The target is ribosome-binding factor A from Burkholderiales.

Target sequence: MAKKPATDRTVRISEQIKKDVSILIQREMRDPRIGLVTIQEVQLTPDYAHAKLFFTVLGADAPTTEKVLNESAGFLRNHLFKMLRIHTVPSLHFVFDSSLEKAIELSSLIDQANSTPPVQD

Starting minibinder: QSLLERRIRKALRFARRNGASPEMFEAYLQQFRAVGPDADEEDDEIAIAQLRRLPGFDERIFRRFLRFMRQ

Predicted starting complex, target first:
């Protein structure tokens, strides 16, 4: 089912921000303290003024990566403004998402304890 | 919570069958979660472009991973 018109626009803008910021980080950020950053979710305020970007990271310290990303938020926002050409580009706030890491650890532990045979797919 | 755990255990089975390193497995899973259930070809290509930065990345294996996870 299609979402409501207001939520469709918010979802569309959130997904566009996720794609564009992912590309910008890959292409423009050269700081060796960040690892491979993956934007997992973008939460946009109803007035489109603020975006919270949940990320995971591989190959680098998560608190350090979070700090560097937030220090670069203004730089990224300026690039996003040029790319989107929308009326208002939200402020960007990056938050590390530990839920995937924790879920991987739990699932691996359960799988080892059970010695589950391979499942035929 | 339980949906994420089931997806991770399914991904672990794939990784074991294909000999994926722990780092590559986590990278695959991070990208799969990020593209979401409504991912299109553009979303998959963005994920592939990011994964090419990892040594030993094999695009064919990742595309098989995506198909396996989406069944």
């Amino acid at each position: 089912m299609a979402k409501k018109p207001a939520t469709d626009r918010t979802v569309r803008i959130s997904e566009q921000i996720k794609k564009d910021v992912s590309i910008l980080i890959q292409r423009e950020m050269r700081d060796p303290r960040i690892g491979l950053v993956t934007i997992q979710e973008v939460q946009l305020t109803p007035d489109y003024a603020h975006a919270k970007l949940f990320f995971t990271v591989l190959g680098a310290d998560a608190p350090t990566t979070e700090k560097v990303l937030n220090e670069s938020a203004g730089f990224l926002r300026n690039h996003l403004f040029k790319m989107l050409r929308i009326h208002t580009v939200p402020s960007l706030h990056f938050v590390f998402d530990s839920s995937l890491e924790k879920a991987i650890e739990l699932s691996s532990l359960i799988d080892q304890a059970n010695s589950t045979p391979p499942v035929q797919d | 919570q339980s949906l994420l755990e089931r997806r991770i255990r399914k991904a672990l089975r794939f990784a074991r069958r294909n000999g994926a390193s722990p780092e590559m497995f986590e990278a695959y899973l991070q990208q799969f979660r990020a593209v979401g259930p409504d991912a299109d070809e553009e979303d998959d290509e963005i994920a592939i472009a990011q994964l090419r930065r990892l040594p030993g990345f094999d695009e064919r294996i990742f595309r098989r991973f995506l198909r396996f996870m989406r069944q």

All structures and binding effects here are model predictions, and experiments might show something different.

The first candidate carries R33→H, in the binder's second helix, and is favored by the calculation. The arginine forms a salt bridge with target D97, hydrogen-bonds to S99 and lies against Q40 and L100. Histidine keeps only the L100 contact. Binder L29 also leaves target L100, and binder Q30 loses its hydrogen bond to target T38. The contacts do not explain the gain, though they suggest that the salt bridge is dispensable. H33 is carried forward.

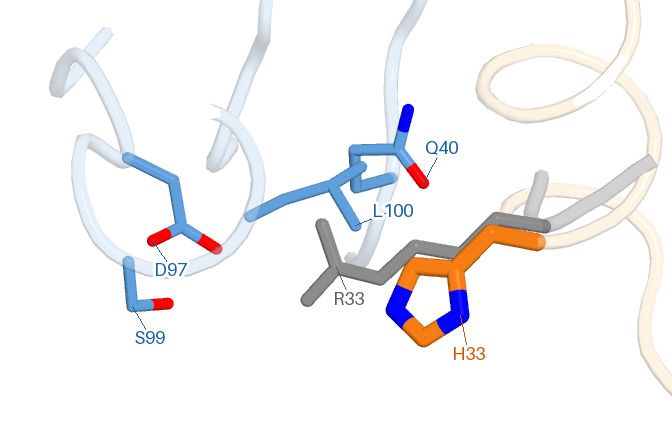
R33→H beside target Q40, D97, S99 and L100, with the old side chain in gray, the new one in orange and target residues in blue. Dashes in these pictures mark polar contacts in a single prediction; the text goes by what most predictions agree on, which may be fewer bonds.

With L12→H, in the first helix, the modelled interface deteriorates. Leucine rests against S107 and D111 on a target helix, and histidine hydrogen-bonds to both while staying against S107. Pairing a polar ring with these polar residues looks reasonable, but the new bonds may not repay the cost of taking the ring out of water. L12 stays.

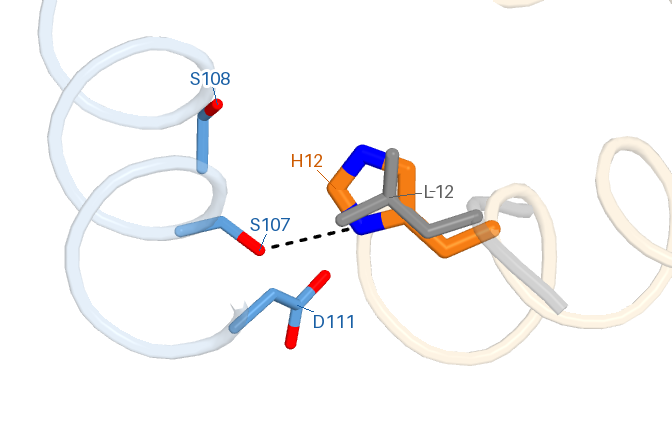
L12→H with target S107, S108 and D111.

The calculation disfavors Q50→M, in the third helix. The glutamine hydrogen-bonds to target Q26 and to the backbone of V37, and it lies against Q26 and L36. Methionine has no amide to make those bonds and touches target S22 instead. Elsewhere, binder L12 loses target D111, and the salt bridge from binder D40 to target K19 opens. The site probably needs a polar group that can pair with the target's strand.

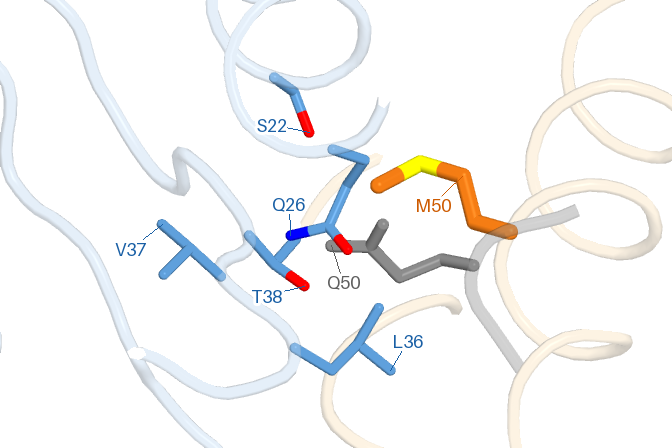
Q50→M with target S22, Q26, L36, V37 and T38.

L12→V is also disfavored against the best design so far. Valine is shorter than leucine and only grazes target S107 and D111. It also branches close to the backbone, which suits a helix less well, so both lost reach and a less stable first helix could contribute.

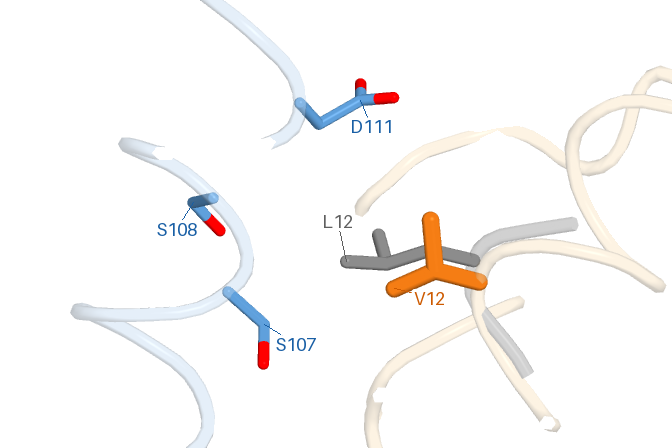
L12→V with target S107, S108 and D111.

The next candidate, L51→V in the third helix, makes the modelled interface deteriorate sharply. Both side chains only brush target L36, and the differences appear elsewhere. Binder L29 regains target L100, but binder L12, E26 and D40 lose their contacts with target D111, I104 and K19, respectively. Such scattered changes suggest that L51 supports the binder's own fold, and that valine lets the helices shift.

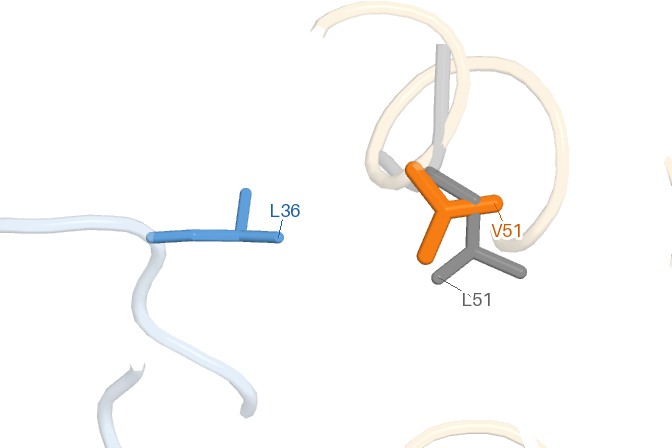
L51→V with target L36.

L12→F is strongly disfavored by the calculation. Where leucine meets target S107 and D111, the larger ring makes only glancing contact with D111. Binder E5 picks up target L106 and binder H33 hydrogen-bonds to target Q40, while binder L4 comes away from target A103, as if the first helix had moved to make room. With polar, smaller and larger replacements all faring worse, leucine's particular size and shape seem to suit this position.

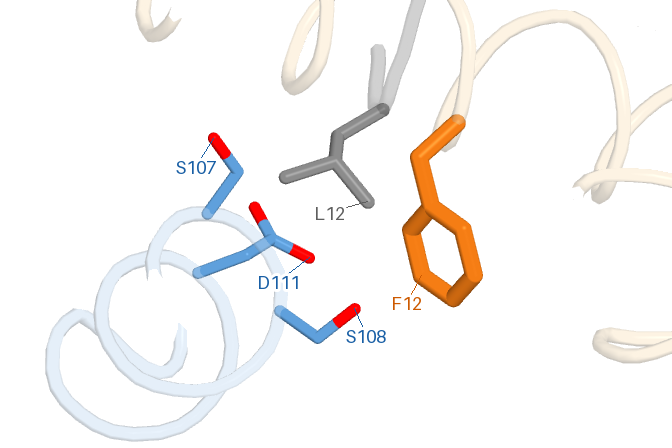
L12→F with target S107, S108 and D111.

With Q50→N, the modelled interface improves. Asparagine keeps the amide on a side chain one carbon shorter. It still lies against target Q26 and L36 and still hydrogen-bonds to the backbone of V37, giving up only the hydrogen bond to Q26. Taken with the methionine result, this points to the V37 bond as the useful one, and a shorter side chain may make it with less loss of flexibility. N50 joins H33 in the best design so far.

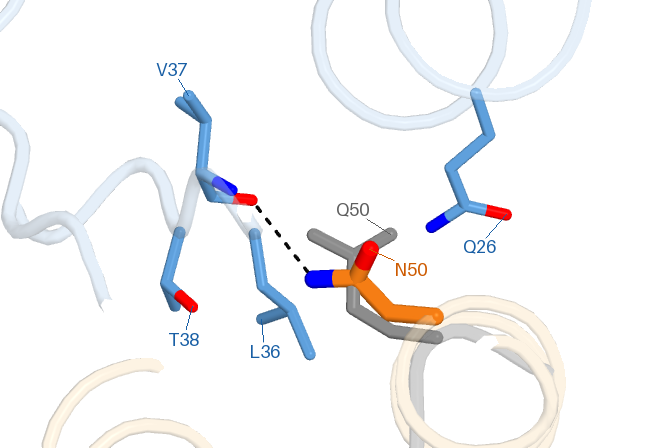
Q50→N with target Q26, L36, V37 and T38.

A candidate combining R16→Q in the first helix and R53→Y in the third is disfavored. R16 forms a salt bridge with target D111, and R53 hydrogen-bonds to the backbone of G35 in a target loop. Neither replacement holds a lasting contact with the target. Either loss could matter, as could the removal of positive charge, but the pair does not separate these effects. Both arginines stay.

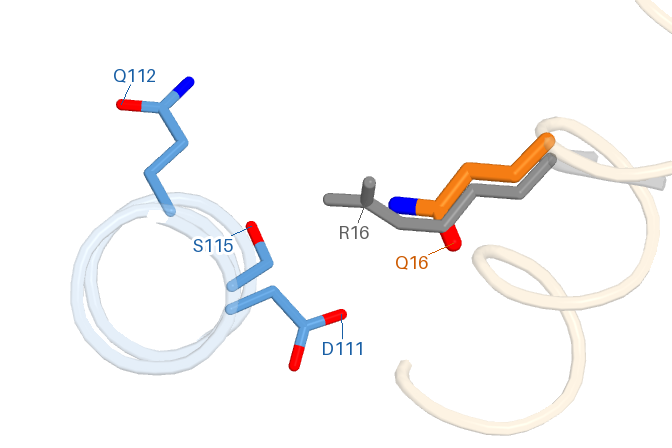
R16→Q with target D111, Q112 and S115.

R53→Q on its own leaves the modelled interface about as good as before. The hydrogen bond to the backbone of target G35 disappears, and glutamine just brushes target Q26. That bond therefore seems to contribute little, and its loss alone is unlikely to explain the previous candidate. With nothing gained, the mutation is not kept.

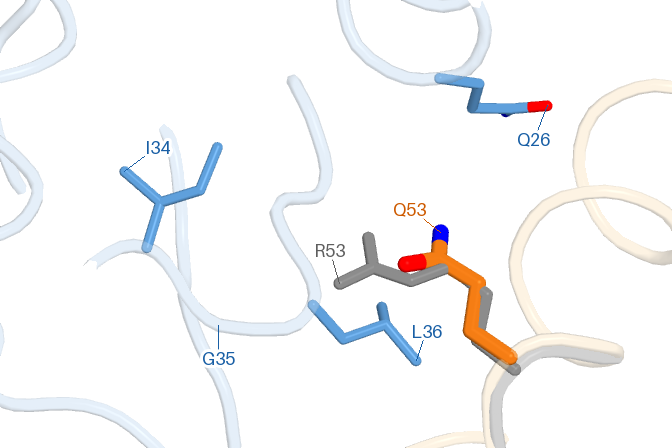
R53→Q with target Q26, I34, G35 and L36.

The calculation favors E26→V, in the second helix, together with D43→A, in the third. Valine takes over glutamate's contact with target L58, placing a nonpolar side chain against a nonpolar strand residue. Alanine gives up aspartate's salt bridge with target K19 and hardly reaches the lysine, although binder D40 and E42 pair with it in this design. Binder H33 gains contact with target Q40 and binder L54 with target L58, while binder Q30 loses its hydrogen bond to target T56. A better match to L58 is a plausible reason, but neither mutation is tested alone. Both are carried forward.

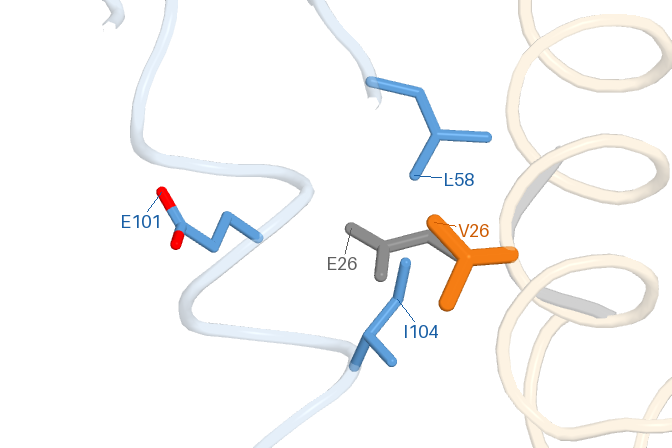
E26→V with target L58, E101 and I104.

E23→I, near the start of the second helix, is heavily disfavored. Glutamate lies against target L58 in the best design so far, yet with isoleucine the binder can no longer be placed reliably on the target. Adding nonpolar surface near L58 is evidently not a general recipe. There are no dependable new contacts to explain the result, though glutamate often stabilizes a helix's first turn, and a branched, uncharged residue may disturb it.

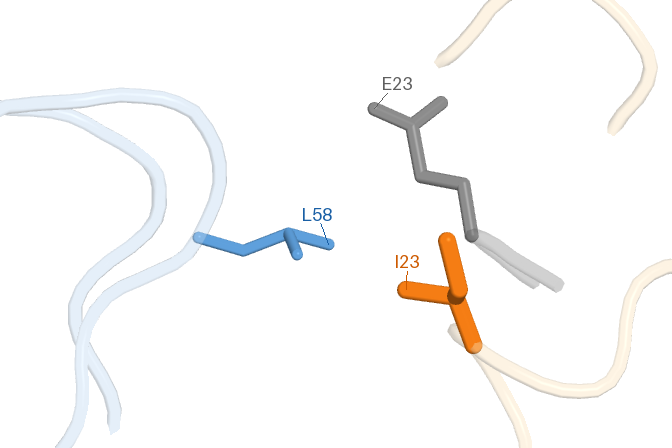
E23→I with target L58, the variant overlaid on the earlier design's pose.

Pairing R16→L with L29→F makes no real difference to the calculation. Leucine at 16 gives up the salt bridge with target D111 and finds no other stable partner. Phenylalanine at 29, in the second helix, sits against target I104 as leucine does. Binder L4 gains target L100 and binder F25 gains target I104, while binder H33 trades its close fit against target Q40 for a hydrogen bond. The added nonpolar contact may offset the lost salt bridge, or both mutations may matter little. Neither is kept.

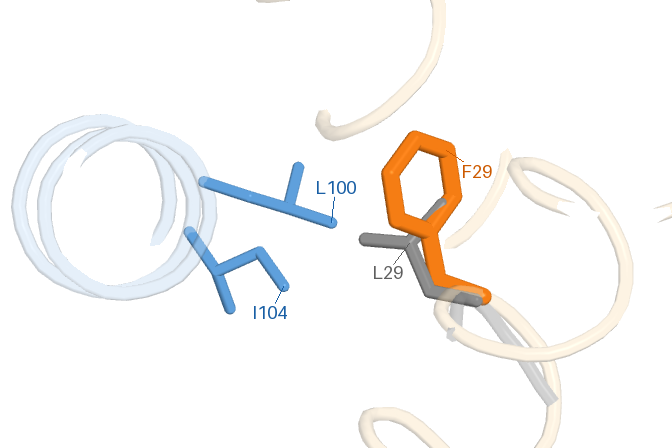
L29→F with target L100 and I104.

The modelled interface deteriorates badly with Q30→L and E42→D, in the second and third helices. Q30 lies against target T56 and L100, and its backbone hydrogen-bonds to target Q40. E42 rests along target K19 and forms salt bridges with K19 and R85. The candidate has no trustworthy binding position, so its contacts cannot be compared. Leucine may fit poorly against the partly polar strand surface, or aspartate may be too short to reach the basic residues, and the two possibilities remain unresolved.

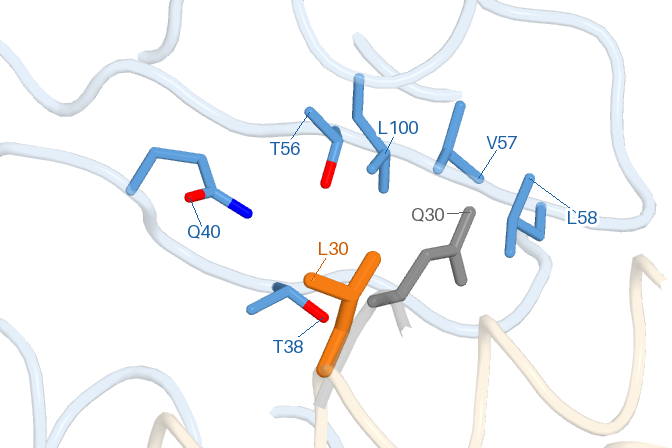
Q30→L with target T38, Q40, T56, V57, L58 and L100.

A27→F in the second helix, combined with A43→G in the third, is strongly disfavored. The phenylalanine makes firm contact with target L58, which alanine only skims, but binder E23 loses its own contact there. Position 43 remains at the fringe of target K19. Binder H33 gains a hydrogen bond to target Q40, and binder R53 comes to rest on target L36. These gains may be outweighed by crowding from the ring, by glycine loosening the third helix, or by both.

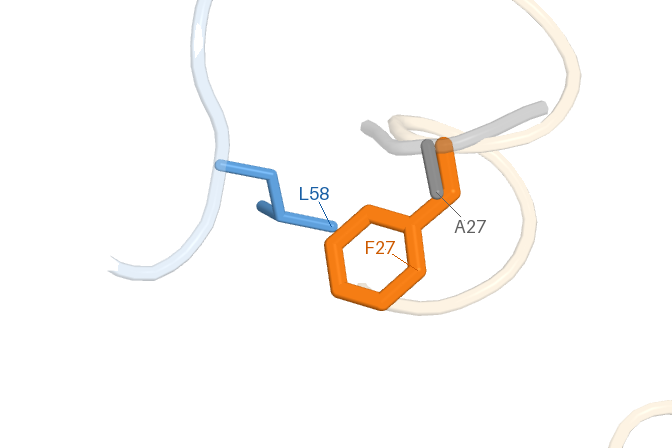
A27→F with target L58.

The calculation comes out heavily against A34→W with D40→Q. Binder A34, in the second helix, sits against target Q40, and its backbone hydrogen-bonds to target K18 and Q40. Binder D40, in the following loop, forms a salt bridge with target K19. After the mutations, the binder's placement is too uncertain to interpret. Tryptophan may not fit where the backbone approaches so closely, and glutamine removes a charge that complements K19, so either could be responsible.

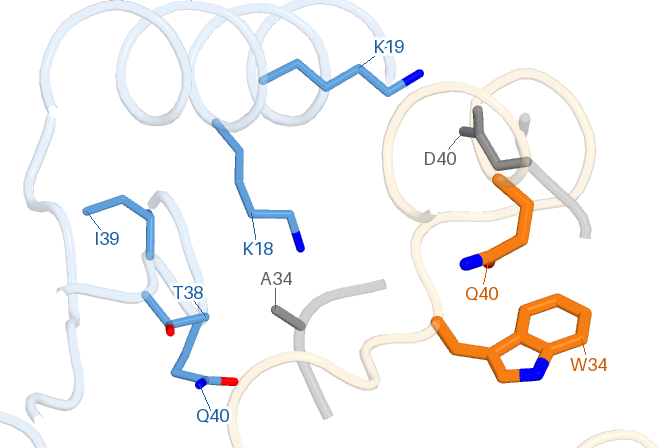
A34→W and D40→Q with target K18, K19, T38, I39 and Q40, the variant overlaid on the earlier design's pose.

With I8→L, in the first helix, the modelled interface is essentially unchanged in quality. Leucine covers the same target residues as isoleucine: A103, I104 and S107. Binder V26 gains target I104, while binder H33 loses target L100 and binder E42 loses its salt bridge with target R85. This largely nonpolar patch appears to accept either branching pattern on a side chain of this size. I8 is retained.

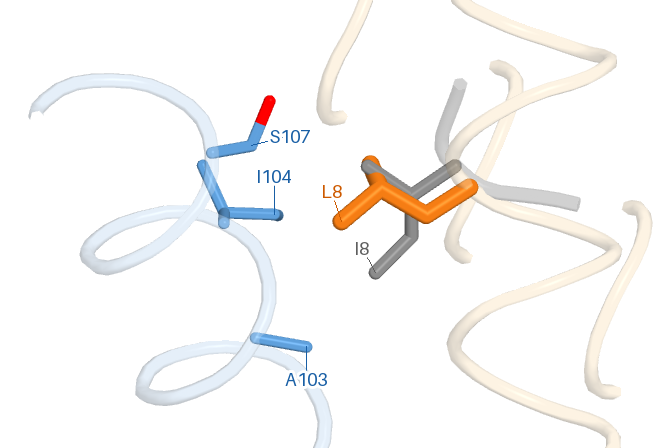
I8→L with target A103, I104 and S107.

A34→P together with I46→G is disfavored by a wide margin. A34 supplies the backbone hydrogen bonds to target K18 and Q40. I46, in the third helix, lies across target K19 and I23, with its backbone hydrogen-bonded to target Q26. No dependable arrangement of the complex emerges for this candidate. Proline could distort the backbone at 34, while glycine removes the nonpolar side chain at 46 and tends to weaken helices. The pair cannot show which matters more.

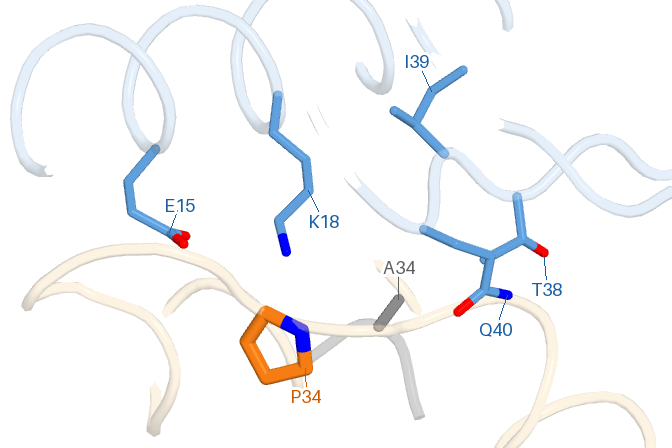
A34→P with target E15, K18, T38, I39 and Q40, the variant overlaid on the earlier design's pose.

With I46→A and N50→A, a turn apart on the third helix, the modelled interface deteriorates greatly. Alanine at 46 keeps none of isoleucine's contacts with target K19, I23 and Q26. Alanine at 50 loses the hydrogen bond to the backbone of target V37 and only grazes Q26 and L36. Binder D40 and E42 also let go of target K19, and a new contact between binder L12 and target S107 does not compensate. Since alanine suits helices, the likely cause is the loss of side chains that together hold this helix on the target.

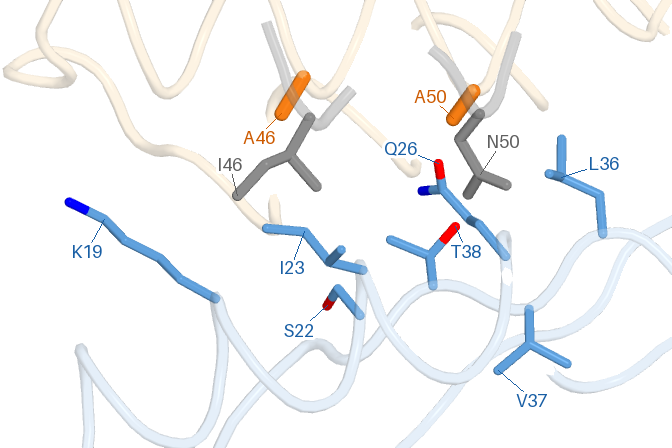
I46→A and N50→A with target K19, S22, I23, Q26, L36, V37 and T38.

The best design overall carries E26→V, R33→H, D43→A and Q50→N. The calculation favors it strongly over the starting design, and its interface is predicted with confidence.

Final sequence: QSLLERRIRKALRFARRNGASPEMFVAYLQQFHAVGPDADEEADEIAIANLRRLPGFDERIFRRFLRFMRQ

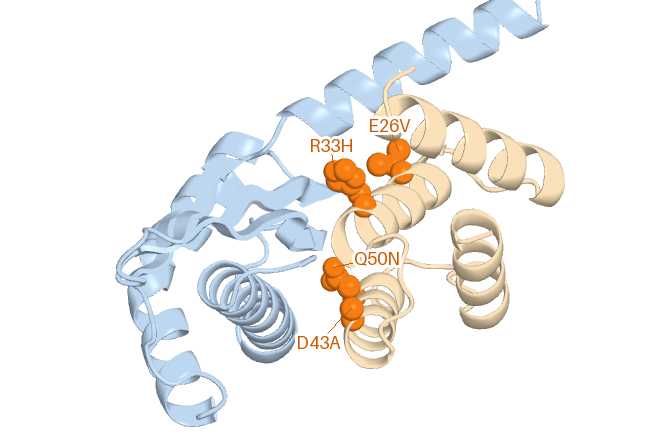
The whole final complex, with the target in pale blue, the binder in pale orange and side chains that differ from the start as orange spheres.

Against this target, the predictions favor a binder that covers the nonpolar residues and places polar groups precisely beside them. Target L100, A103 and I104 are met by binder L4, I8, L29 and H33. Isoleucine or leucine serves at 8, and histidine is preferred to arginine at 33. Target L58 is met by binder E23, V26 and L54, with glutamate much preferred to isoleucine at 23. Binder Q30, Q31 and a small A34 lie along the target's strands, near T38, Q40 and T56.

On the third helix, the predictions favor a short amide at 50, hydrogen-bonded to the backbone of target V37, and a substantial nonpolar side chain at 46, against target K19 and I23. Acidic residues at binder 40 and 42 complement K19. The evidence for positions 26, 30, 34, 40, 42 and 46 comes only from paired mutations, so their individual roles are less certain. The salt bridges from binder 33 and 43 and the hydrogen bond from binder 53 appear expendable.

The predictions argue for keeping leucine at binder 12 and 51, although neither makes firm target contact in the final model. They also argue against methionine at 50, against trimming 46 and 50 together and, more tentatively, against bulky rings at 27 or 34 and glycine or proline in the interface helices.